Interviewer: What surface of the target does this antibody Fv cover?

Designer: Mainly a loop of a GTP-binding protein from Cytophagales, where acidic side chains lie between hydrophobic ones. Every structure and binding effect we discuss is computed, not measured.

Interviewer: The target sequence is: MKEKRKNLLKYAGEISSPVIKQDDIKKWESDAVKSVNDHFAQKFNEIKNEYSKLIDEFKWNDLVYKSNYSFKPIQGKTYHLYQKEDEKKSLFLSIIGPDEWDMLYIGSFNLMSNNKWEKIDE

The starting design is: VH: QVQLQETGGGLVQPGGSMKISCVTSGFTLSKYAMSWVRQSPGKGLEWVAEIRRKYNDYTTYYAPSVKGRFTVSRDDSQNMVYLQMNNLRAEDTGIYYCAQGSSDSPAMEYWGQGTTVTVSS VL: DIVLTQTPLTLPVSPGQRATISCRASQSLGDRAPLLFNWYQQKPGQPPKLLVHAASTLASGVPARFSGSGSGTDFTLTIHPVEPEDFATYYCQQKHKGLWTFGGGTKLEIK

Folding the sequences together gives this model.
């Protein structure tokens, strides 16, 4: 049973540094906990952002691979994804750019060497 | 049924101005690019201007022979396409057709009957 | 600026024969050229009618005796067999860098 536990704070000079007042310890602890919480929040935001990017890459690859194309895409070449204005709203790839006709443009993509489609920013 | 009808042609003096119109029906104009094409006995068919659909910000293109003098425009709510022609020259004489861009390919699928513009002293 | 040169200017043929119309671009139109290349038919007093698009695809309602082909700078329209209703003027058309151009036309005449 630790009946003398309270007096250990008064012995701060015997175990470690000078005596620390209770208000000083609470202030330090509050600031330290906030700093640690900020660190973990930053790490979680970094992971969340990387996960969001991975999900976006998957969605684009799923869309492009499910689209209609009657040709074998060439690695390193740019292709454009469009939506038909029909009942099915079918997606298709073309080498015809968005400036050359008035199809509903979705995005442009490069086929990478690992067969991942990478979306090109406009 | 797609219908295109050009109006507003006539006689105009060199250096003059004229505005011609294309009345559309039987399709949703806002889904299509529209072009003006002219025809003369000496030059055959000549593309003049194109205006893209709203989805493409109504972007306009002009043949070099008319750029800076002609302005293509549209009013999708009224099913109208316009061509404002300024500083007209004798070589602008011809039949002016309004044409609807194809939904399947880069092509001009439907054409009006044309309106005649004559630039003469 | 792209110039399309059609040959011949006038093509006399008899019904039942083969007609071949050529269209040559003044410079290479690139890999996409066939997709941006069209043929039109025009009869007197009528507007042009889309006949072939994407170099080789027949427009709706166009009979199978019409065919188109080509790539690069050289494109052809073939009519076989020629029927009496096919006597008309034919125009090639292309799009390059946002600009449309037409060929000068070929008049198909009865021989």
């Amino acid at each position: 049973m630790k009946e003398k536990r309270k007096n250990l704070l008064k012995y701060a000079g015997e175990i470690s540094s000078p005596v620390i007042k209770q208000d000083d310890i609470k202030k330090w602890e509050s600031d330290a906990v906030k700093s640690v919480n900020d660190h973990f929040a930053q790490k979680f935001n970094e992971i969340k952002n990387e996960y969001s990017k991975l999900i976006d890459e998957f969605k684009w690859n799923d869309l492009v691979y499910k689209s209609n194309y009657s040709f074998k895409p060439i690695q390193g070449k740019t292709y454009h994804l469009y939506q038909k204005e029909d009942e099915k709203k079918s997606l298709f790839l073309s080498i015809i750019g968005p400036d050359e006709w008035d199809m509903l443009y979705i995005g442009s993509f490069n086929l990478m060497s690992n067969n991942k489609w990478e979306k090109i920013d406009e | 049924q797609v219908q295109l009808q050009e109006t507003g042609g006539g006689l105009v003096q060199p250096g003059g101005s004229m505005k011609i119109s294309c009345v559309t029906s039987g399709f949703t104009l806002s889904k299509y690019a529209m072009s003006w094409v002219r025809q003369s006995p000496g030059k055959g068919l000549e593309w003049v201007a194109e205006i893209r659909r709203k989805y493409n910000d109504y972007t306009t293109y002009y043949a070099p022979s008319v750029k800076g003098r002609f302005t293509v425009s549209r009013d999708d709510s009224q099913n109208m396409v316009y061509l404002q022609m300024n500083n007209l020259r004798a070589e602008d004489t011809g039949i002016y057709y309004c044409a609807q861009g194809s939904s399947d390919s880069p092509a001009m699928e439907y054409w009006g009957q044309g309106t005649t513009v004559t630039v003469s002293s | 600026d792209i110039v399309l040169t059609q040959t011949p200017l006038t093509l006399p043929v008899s019904p039942g024969q083969r007609a071949t119309i050529s269209c040559r671009a003044s410079q290479s139109l690139g890999d996409r050229a066939p997709l941006l290349f069209n043929w039109y038919q025009q009869k007197p007093g009528q507007p042009p009618k889309l006949l072939v698009h994407a170099a080789s695809t027949l427009a709706s309602g166009v009979p199978a005796r019409f065919s188109g082909s080509g790539s690069g700078t050289d494109f052809t329209l073939t009519i076989h067999p020629v029927e009496p209703e096919d006597f008309a003027t034919y125009y090639c058309q292309q799009k390059h860098k946002g600009l449309w151009t037409f060929g000068g036309g070929t008049k198909l005449e009865i021989k």

Antibody residues carry HC or LC for heavy or light chain, numbered sequentially along each, and unlabelled residues are the target's. What does HC R52I/N56Q do?

Designer: HC Arg52, in CDR-H2, forms salt bridges with Asp99 and Asp102 and hydrogen bonds to the backbone of Pro98 and Trp101. HC Asn56 hydrogen-bonds to Asp102. The mutant is predicted to bind far more weakly, and no reliable complex emerges. Losing the arginine's charge is a plausible cause, though the two changes can't be separated.

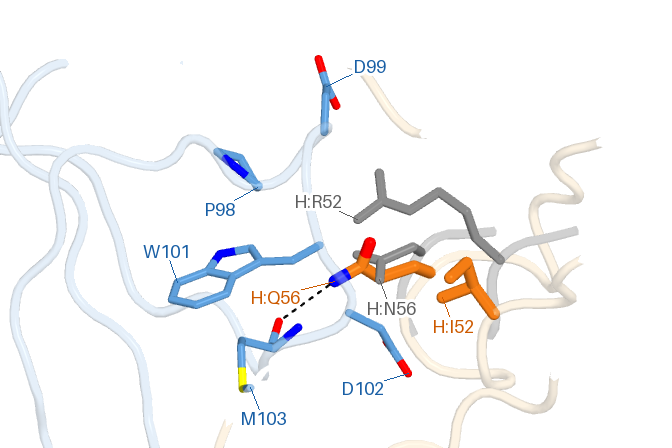
HC R52I/N56Q near target Pro98, Asp99, Trp101 and Asp102, with old side chains gray, new ones orange and target residues blue. Each close-up shows one of several predicted models, with close polar atoms joined by dashes; the discussion ignores those that don't recur across predictions.

Interviewer: What about LC R32L?

Designer: LC Arg32, in CDR-L1, rests against Ile95 and pairs with Glu100. With leucine, the antibody is predicted to bind more tightly, and this becomes the working design. The salt bridge goes, but the leucine touches both Ile95 and Ile96, and the backbone of LC Lys97 gains a hydrogen bond to Glu100. Covering the isoleucines with a nonpolar side chain seems worth more here than the charge pair.

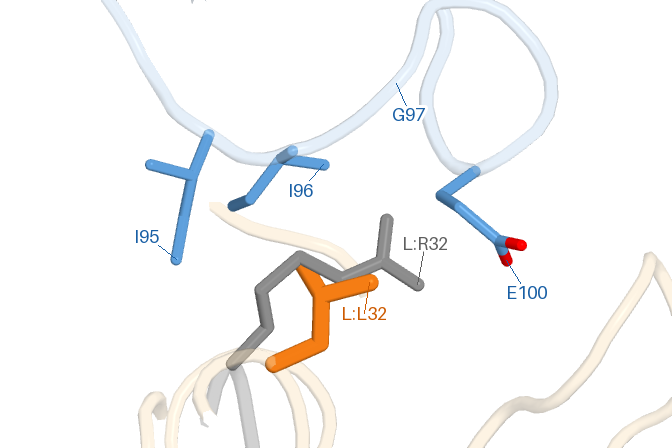
LC R32L beside target Ile95, Ile96 and Glu100.

Interviewer: How does HC P106N fare?

Designer: HC Pro106, in CDR-H3, nestles against Ile96, Glu100 and Trp101. This mutant is predicted to bind much more weakly than the working design. Its placement is uncertain, but a polar, more flexible asparagine probably substitutes poorly for a rigid ring against largely hydrophobic neighbours.

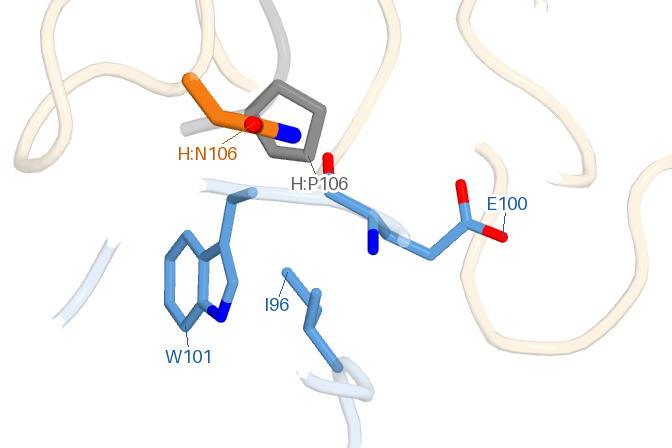
HC P106N with target Ile96, Glu100 and Trp101.

Interviewer: And LC L35K?

Designer: LC Leu35, in CDR-L1, lies against Ile95 and Ile96. Predicted binding is about the same, so leucine stays. Lysine touches the same isoleucines, presumably through the hydrocarbon part of its side chain, which could leave its charge in water.

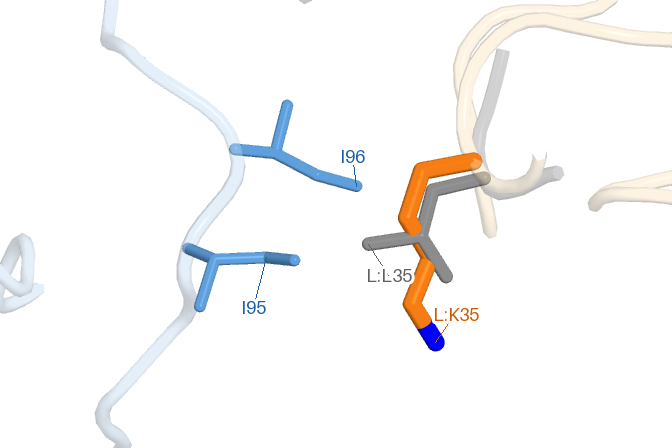
LC L35K next to target Ile95 and Ile96.

Interviewer: What happens with LC D31S/G98L?

Designer: LC Asp31, in CDR-L1, forms a salt bridge with Lys77, while LC Gly98, in CDR-L3, only grazes Glu100. The mutant is predicted to bind more weakly and is set aside. Serine hardly reaches Lys77, leucine leans on Asp99, and LC Lys97 loses its backbone bond to Glu100. The lost polar contacts may outweigh a greasy contact with an acidic residue, but either change could be responsible.

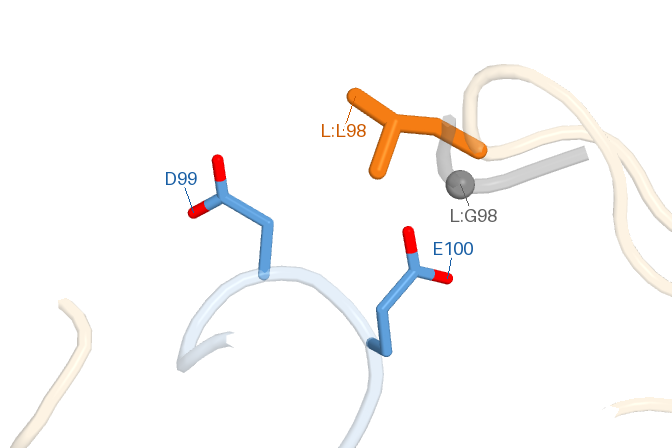
LC G98L beside target Asp99 and Glu100.

Interviewer: What does HC A33P/S103R do?

Designer: HC Ala33, in CDR-H1, touches Asp102, and HC Ser103, in CDR-H3, brushes Met103. The mutant is predicted to bind about as tightly as the working design, so neither change is kept. Proline still touches Asp102 and arginine forms a salt bridge with Glu85, but HC Asn56 loses its hydrogen bond to Asp102. The gain and loss may cancel.

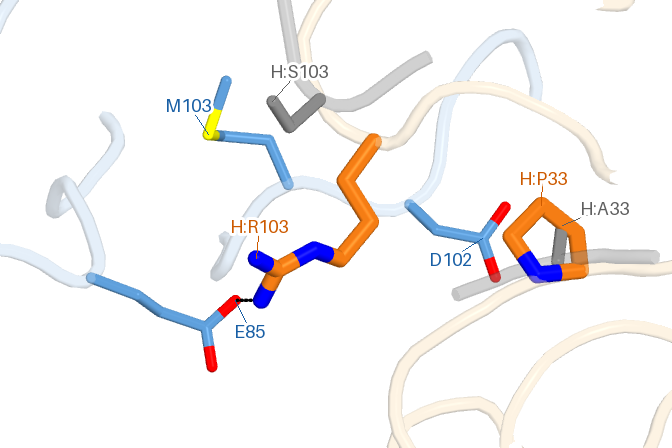
HC A33P/S103R with target Glu85, Asp102 and Met103.

Interviewer: How about HC Y55D/LC K95Q?

Designer: HC Tyr55, in CDR-H2, sits against Leu104 and hydrogen-bonds to the backbone of Tyr105. LC Lys95, in CDR-L3, lies along Glu100 and bonds to its backbone. With both replaced, the antibody is predicted to bind far more weakly, and there is no dependable structure to inspect. Adding a negative charge and removing a positive one probably suits this acidic loop badly, and losing the ring may also hurt.

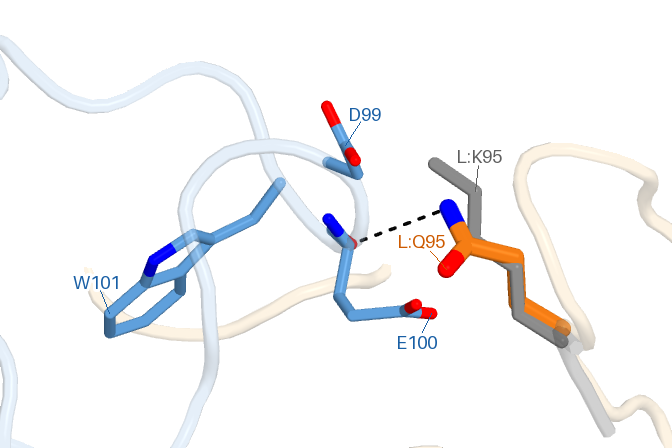
LC K95Q near target Asp99, Glu100 and Trp101.

Interviewer: And LC L32M/L36F?

Designer: LC Leu32 covers Ile95 and Ile96, and LC Leu36, also in CDR-L1, contacts Glu100. The mutant is predicted to bind much more weakly, with no trustworthy arrangement of the complex. Both replacements are hydrophobic, so shape may be the problem. Phenylalanine might crowd its neighbours, or the flexible methionine might fit less snugly.

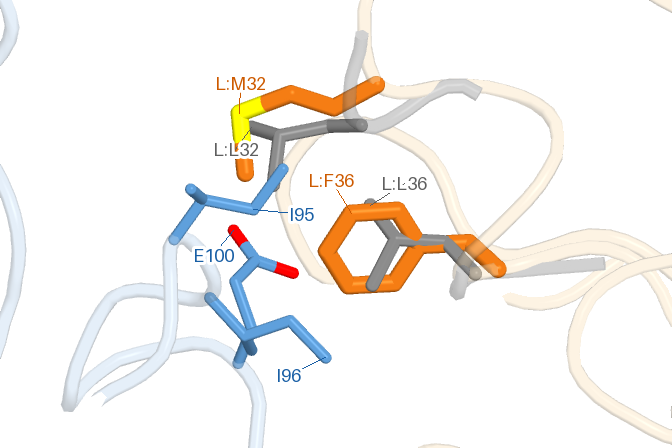
LC L32M/L36F with target Ile95, Ile96 and Glu100.

Interviewer: What comes of HC R53L/P106V?

Designer: HC Arg53, in CDR-H2, pairs with Glu85, touches Asp102 and bonds to that aspartate's backbone. HC Pro106 meets Ile96, Glu100 and Trp101. This mutant is predicted to bind far more weakly, and its contacts can't be assigned reliably. The earlier result with asparagine makes losing the proline a suspect, though the leucine may contribute.

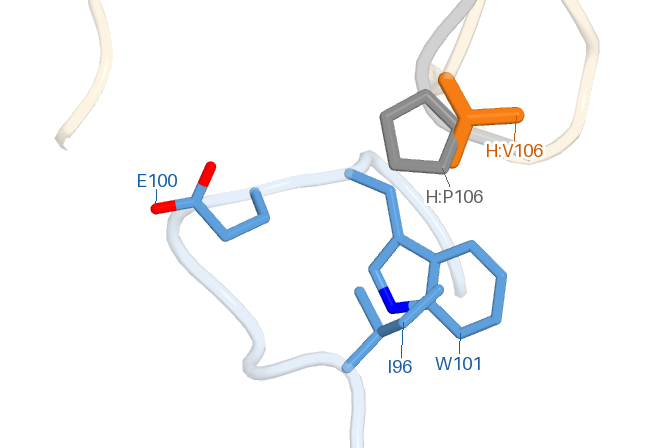
HC P106V beside target Ile96, Glu100 and Trp101.

Interviewer: What about HC R53N/S103G?

Designer: Again HC Arg53 starts out engaging Glu85 and Asp102, while HC Ser103 skims Met103. Predicted binding is essentially unchanged, and the working design stands. Asparagine keeps contact with Asp102, including backbone hydrogen bonding, and glycine remains at the edge of Met103. HC Lys31 takes over the salt bridge to Glu85, while HC Tyr55 loses its bond to Tyr105. So this arginine appears replaceable, at least when its contacts are made up in other ways.

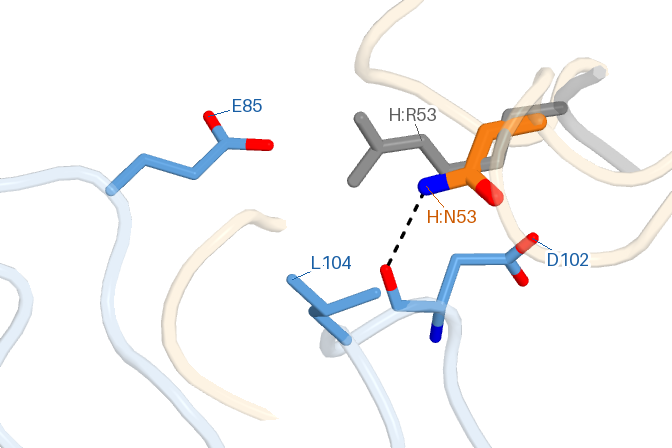
HC R53N with target Glu85, Asp102 and Leu104.

Interviewer: How does HC N56Y/LC K95R fare?

Designer: HC Asn56 hydrogen-bonds to Asp102, and LC Lys95 holds Glu100 by packing and a bond to its backbone. The mutant is predicted to bind more tightly, so both changes join the working design. Tyrosine lies against Asp102 and Tyr105 and bonds to the backbone of Met103 and Tyr105. Arginine preserves the lysine's contacts and adds a salt bridge with Glu100. The backbone of LC Gly98 also bonds to Glu100, while HC Ala33 and HC Arg52 stop packing against Asp102. Both new side chains seem to engage the loop more fully, so neither gets sole credit.

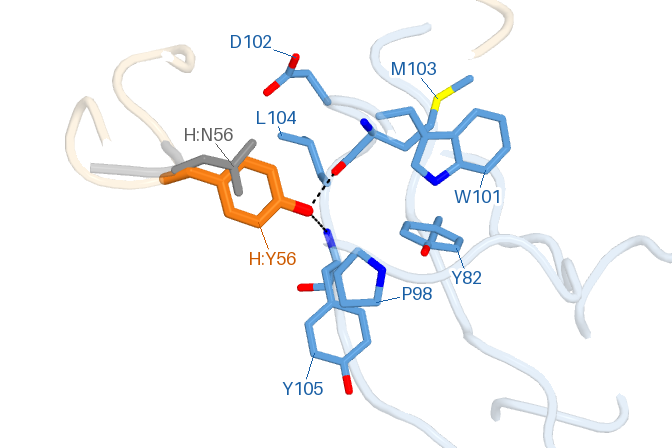
HC N56Y among target Asp102, Met103, Leu104 and Tyr105.

Interviewer: And HC R52Y/Y55L?

Designer: HC Arg52 still bridges Asp99 and Asp102 and bonds to the backbone of Pro98 and Trp101. HC Tyr55 contacts Leu104 and the Tyr105 backbone. Changing both gives an antibody predicted to bind far more weakly, with no convincing fit to the target. Both mutants lacking HC Arg52 fare badly, which suggests its charge and hydrogen bonds matter, although it is never changed alone.

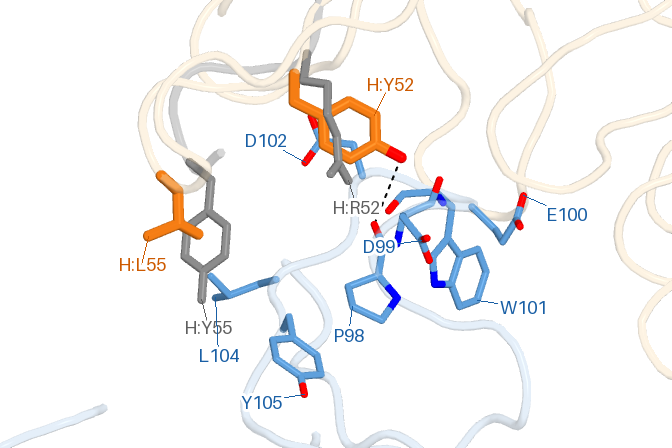
HC R52Y/Y55L near target Asp99, Asp102, Leu104 and Tyr105.

Interviewer: What does HC Y56F/LC R95T do?

Designer: HC Tyr56 touches Asp102 and Tyr105 and bonds to the Met103 and Tyr105 backbone, while LC Arg95 grips Glu100. The mutant is predicted to bind much more weakly. Phenylalanine contacts Asp102, Met103 and Tyr105 but has no hydroxyl for hydrogen bonding, and threonine scarcely reaches Glu100. HC Arg52 loses its salt bridge to Asp99, and LC Gly98 its bond to Glu100. Added heavy-chain packing against Glu85 and Asp102 apparently can't replace those polar contacts.

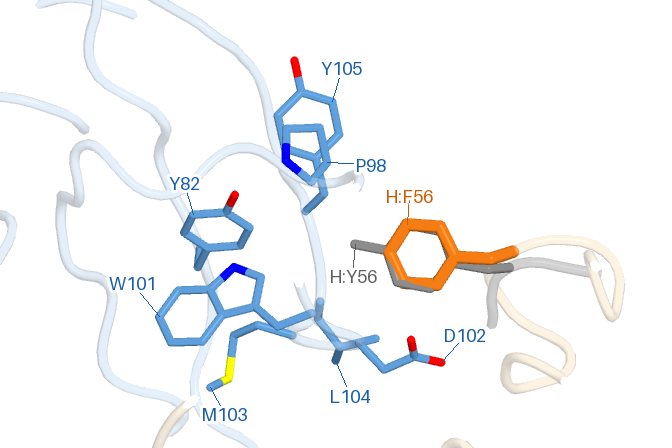
HC Y56F among target Asp102, Met103, Leu104 and Tyr105.

Interviewer: What happens with HC Y55F/LC G98R?

Designer: HC Tyr55 rests on Leu104 and bonds to the Tyr105 backbone, and LC Gly98 bonds through its own backbone to Glu100. This mutant is predicted to bind more tightly and becomes the working design. Those hydrogen bonds go, but phenylalanine lies against Leu104 and Tyr105, and arginine contacts Asp99 and forms a salt bridge with it. HC Lys31 gains packing against Glu85, as do HC Ala33 and HC Arg52 against Asp102. A positive charge plausibly suits Asp99 better than the earlier leucine, though neither change is isolated.

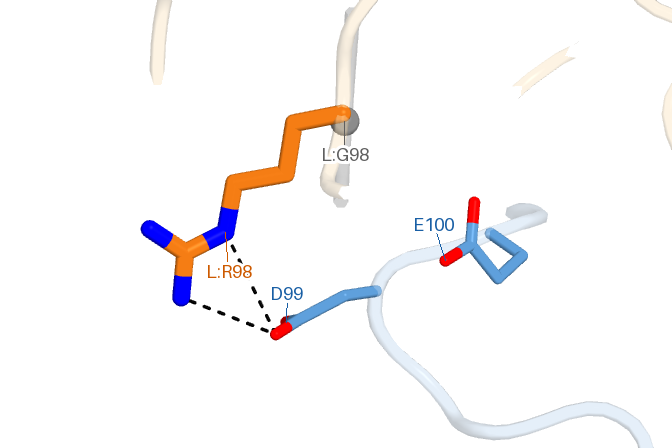
LC G98R beside target Asp99 and Glu100.

Interviewer: Which design comes out best overall?

Designer: That one, carrying HC Y55F/N56Y and LC R32L/K95R/G98R. It is predicted to bind far more tightly than the starting design, with moderate confidence in the modelled interface.

Its sequence is: VH: QVQLQETGGGLVQPGGSMKISCVTSGFTLSKYAMSWVRQSPGKGLEWVAEIRRKFYDYTTYYAPSVKGRFTVSRDDSQNMVYLQMNNLRAEDTGIYYCAQGSSDSPAMEYWGQGTTVTVSS VL: DIVLTQTPLTLPVSPGQRATISCRASQSLGDLAPLLFNWYQQKPGQPPKLLVHAASTLASGVPARFSGSGSGTDFTLTIHPVEPEDFATYYCQQRHKRLWTFGGGTKLEIK

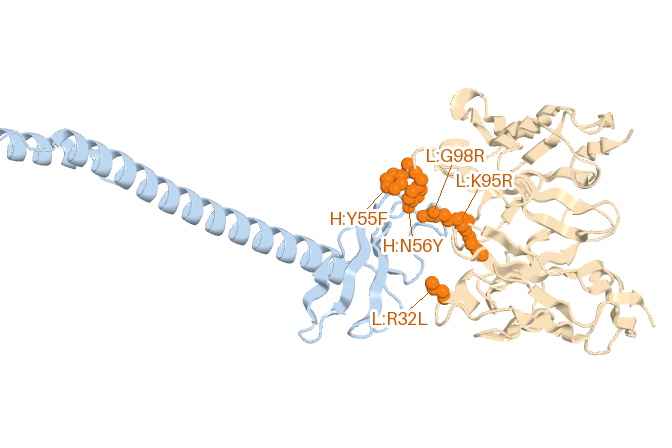
The whole final complex, with the target pale blue, the antibody pale orange and side chains that differ from the start as orange spheres.

Interviewer: What does this target want from a binder?

Designer: The predictions favor positive charge facing the loop's acidic middle: HC Arg52 at Asp99 and Asp102, LC Arg95 at Glu100 and LC Arg98 at Asp99. On one flank they favor nonpolar cover, with LC Leu32 over Ile95 and Ile96 and HC Pro106 against Ile96 and Trp101. On the other they favor aromatic rings, with HC Phe55 against Leu104 and Tyr105 and HC Tyr56 bonding to the Met103 backbone. There is some latitude at LC Leu35, which tolerates lysine, and HC Arg53, which tolerates asparagine.

They disfavor replacing HC Pro106, removing the positive charge at HC position 52 or LC position 95, and putting an acid at HC position 55. They also lean toward keeping LC Asp31 opposite Lys77 and avoiding extra bulk at LC Leu36. Most of these preferences come from paired changes, so the role of each single residue remains an inference.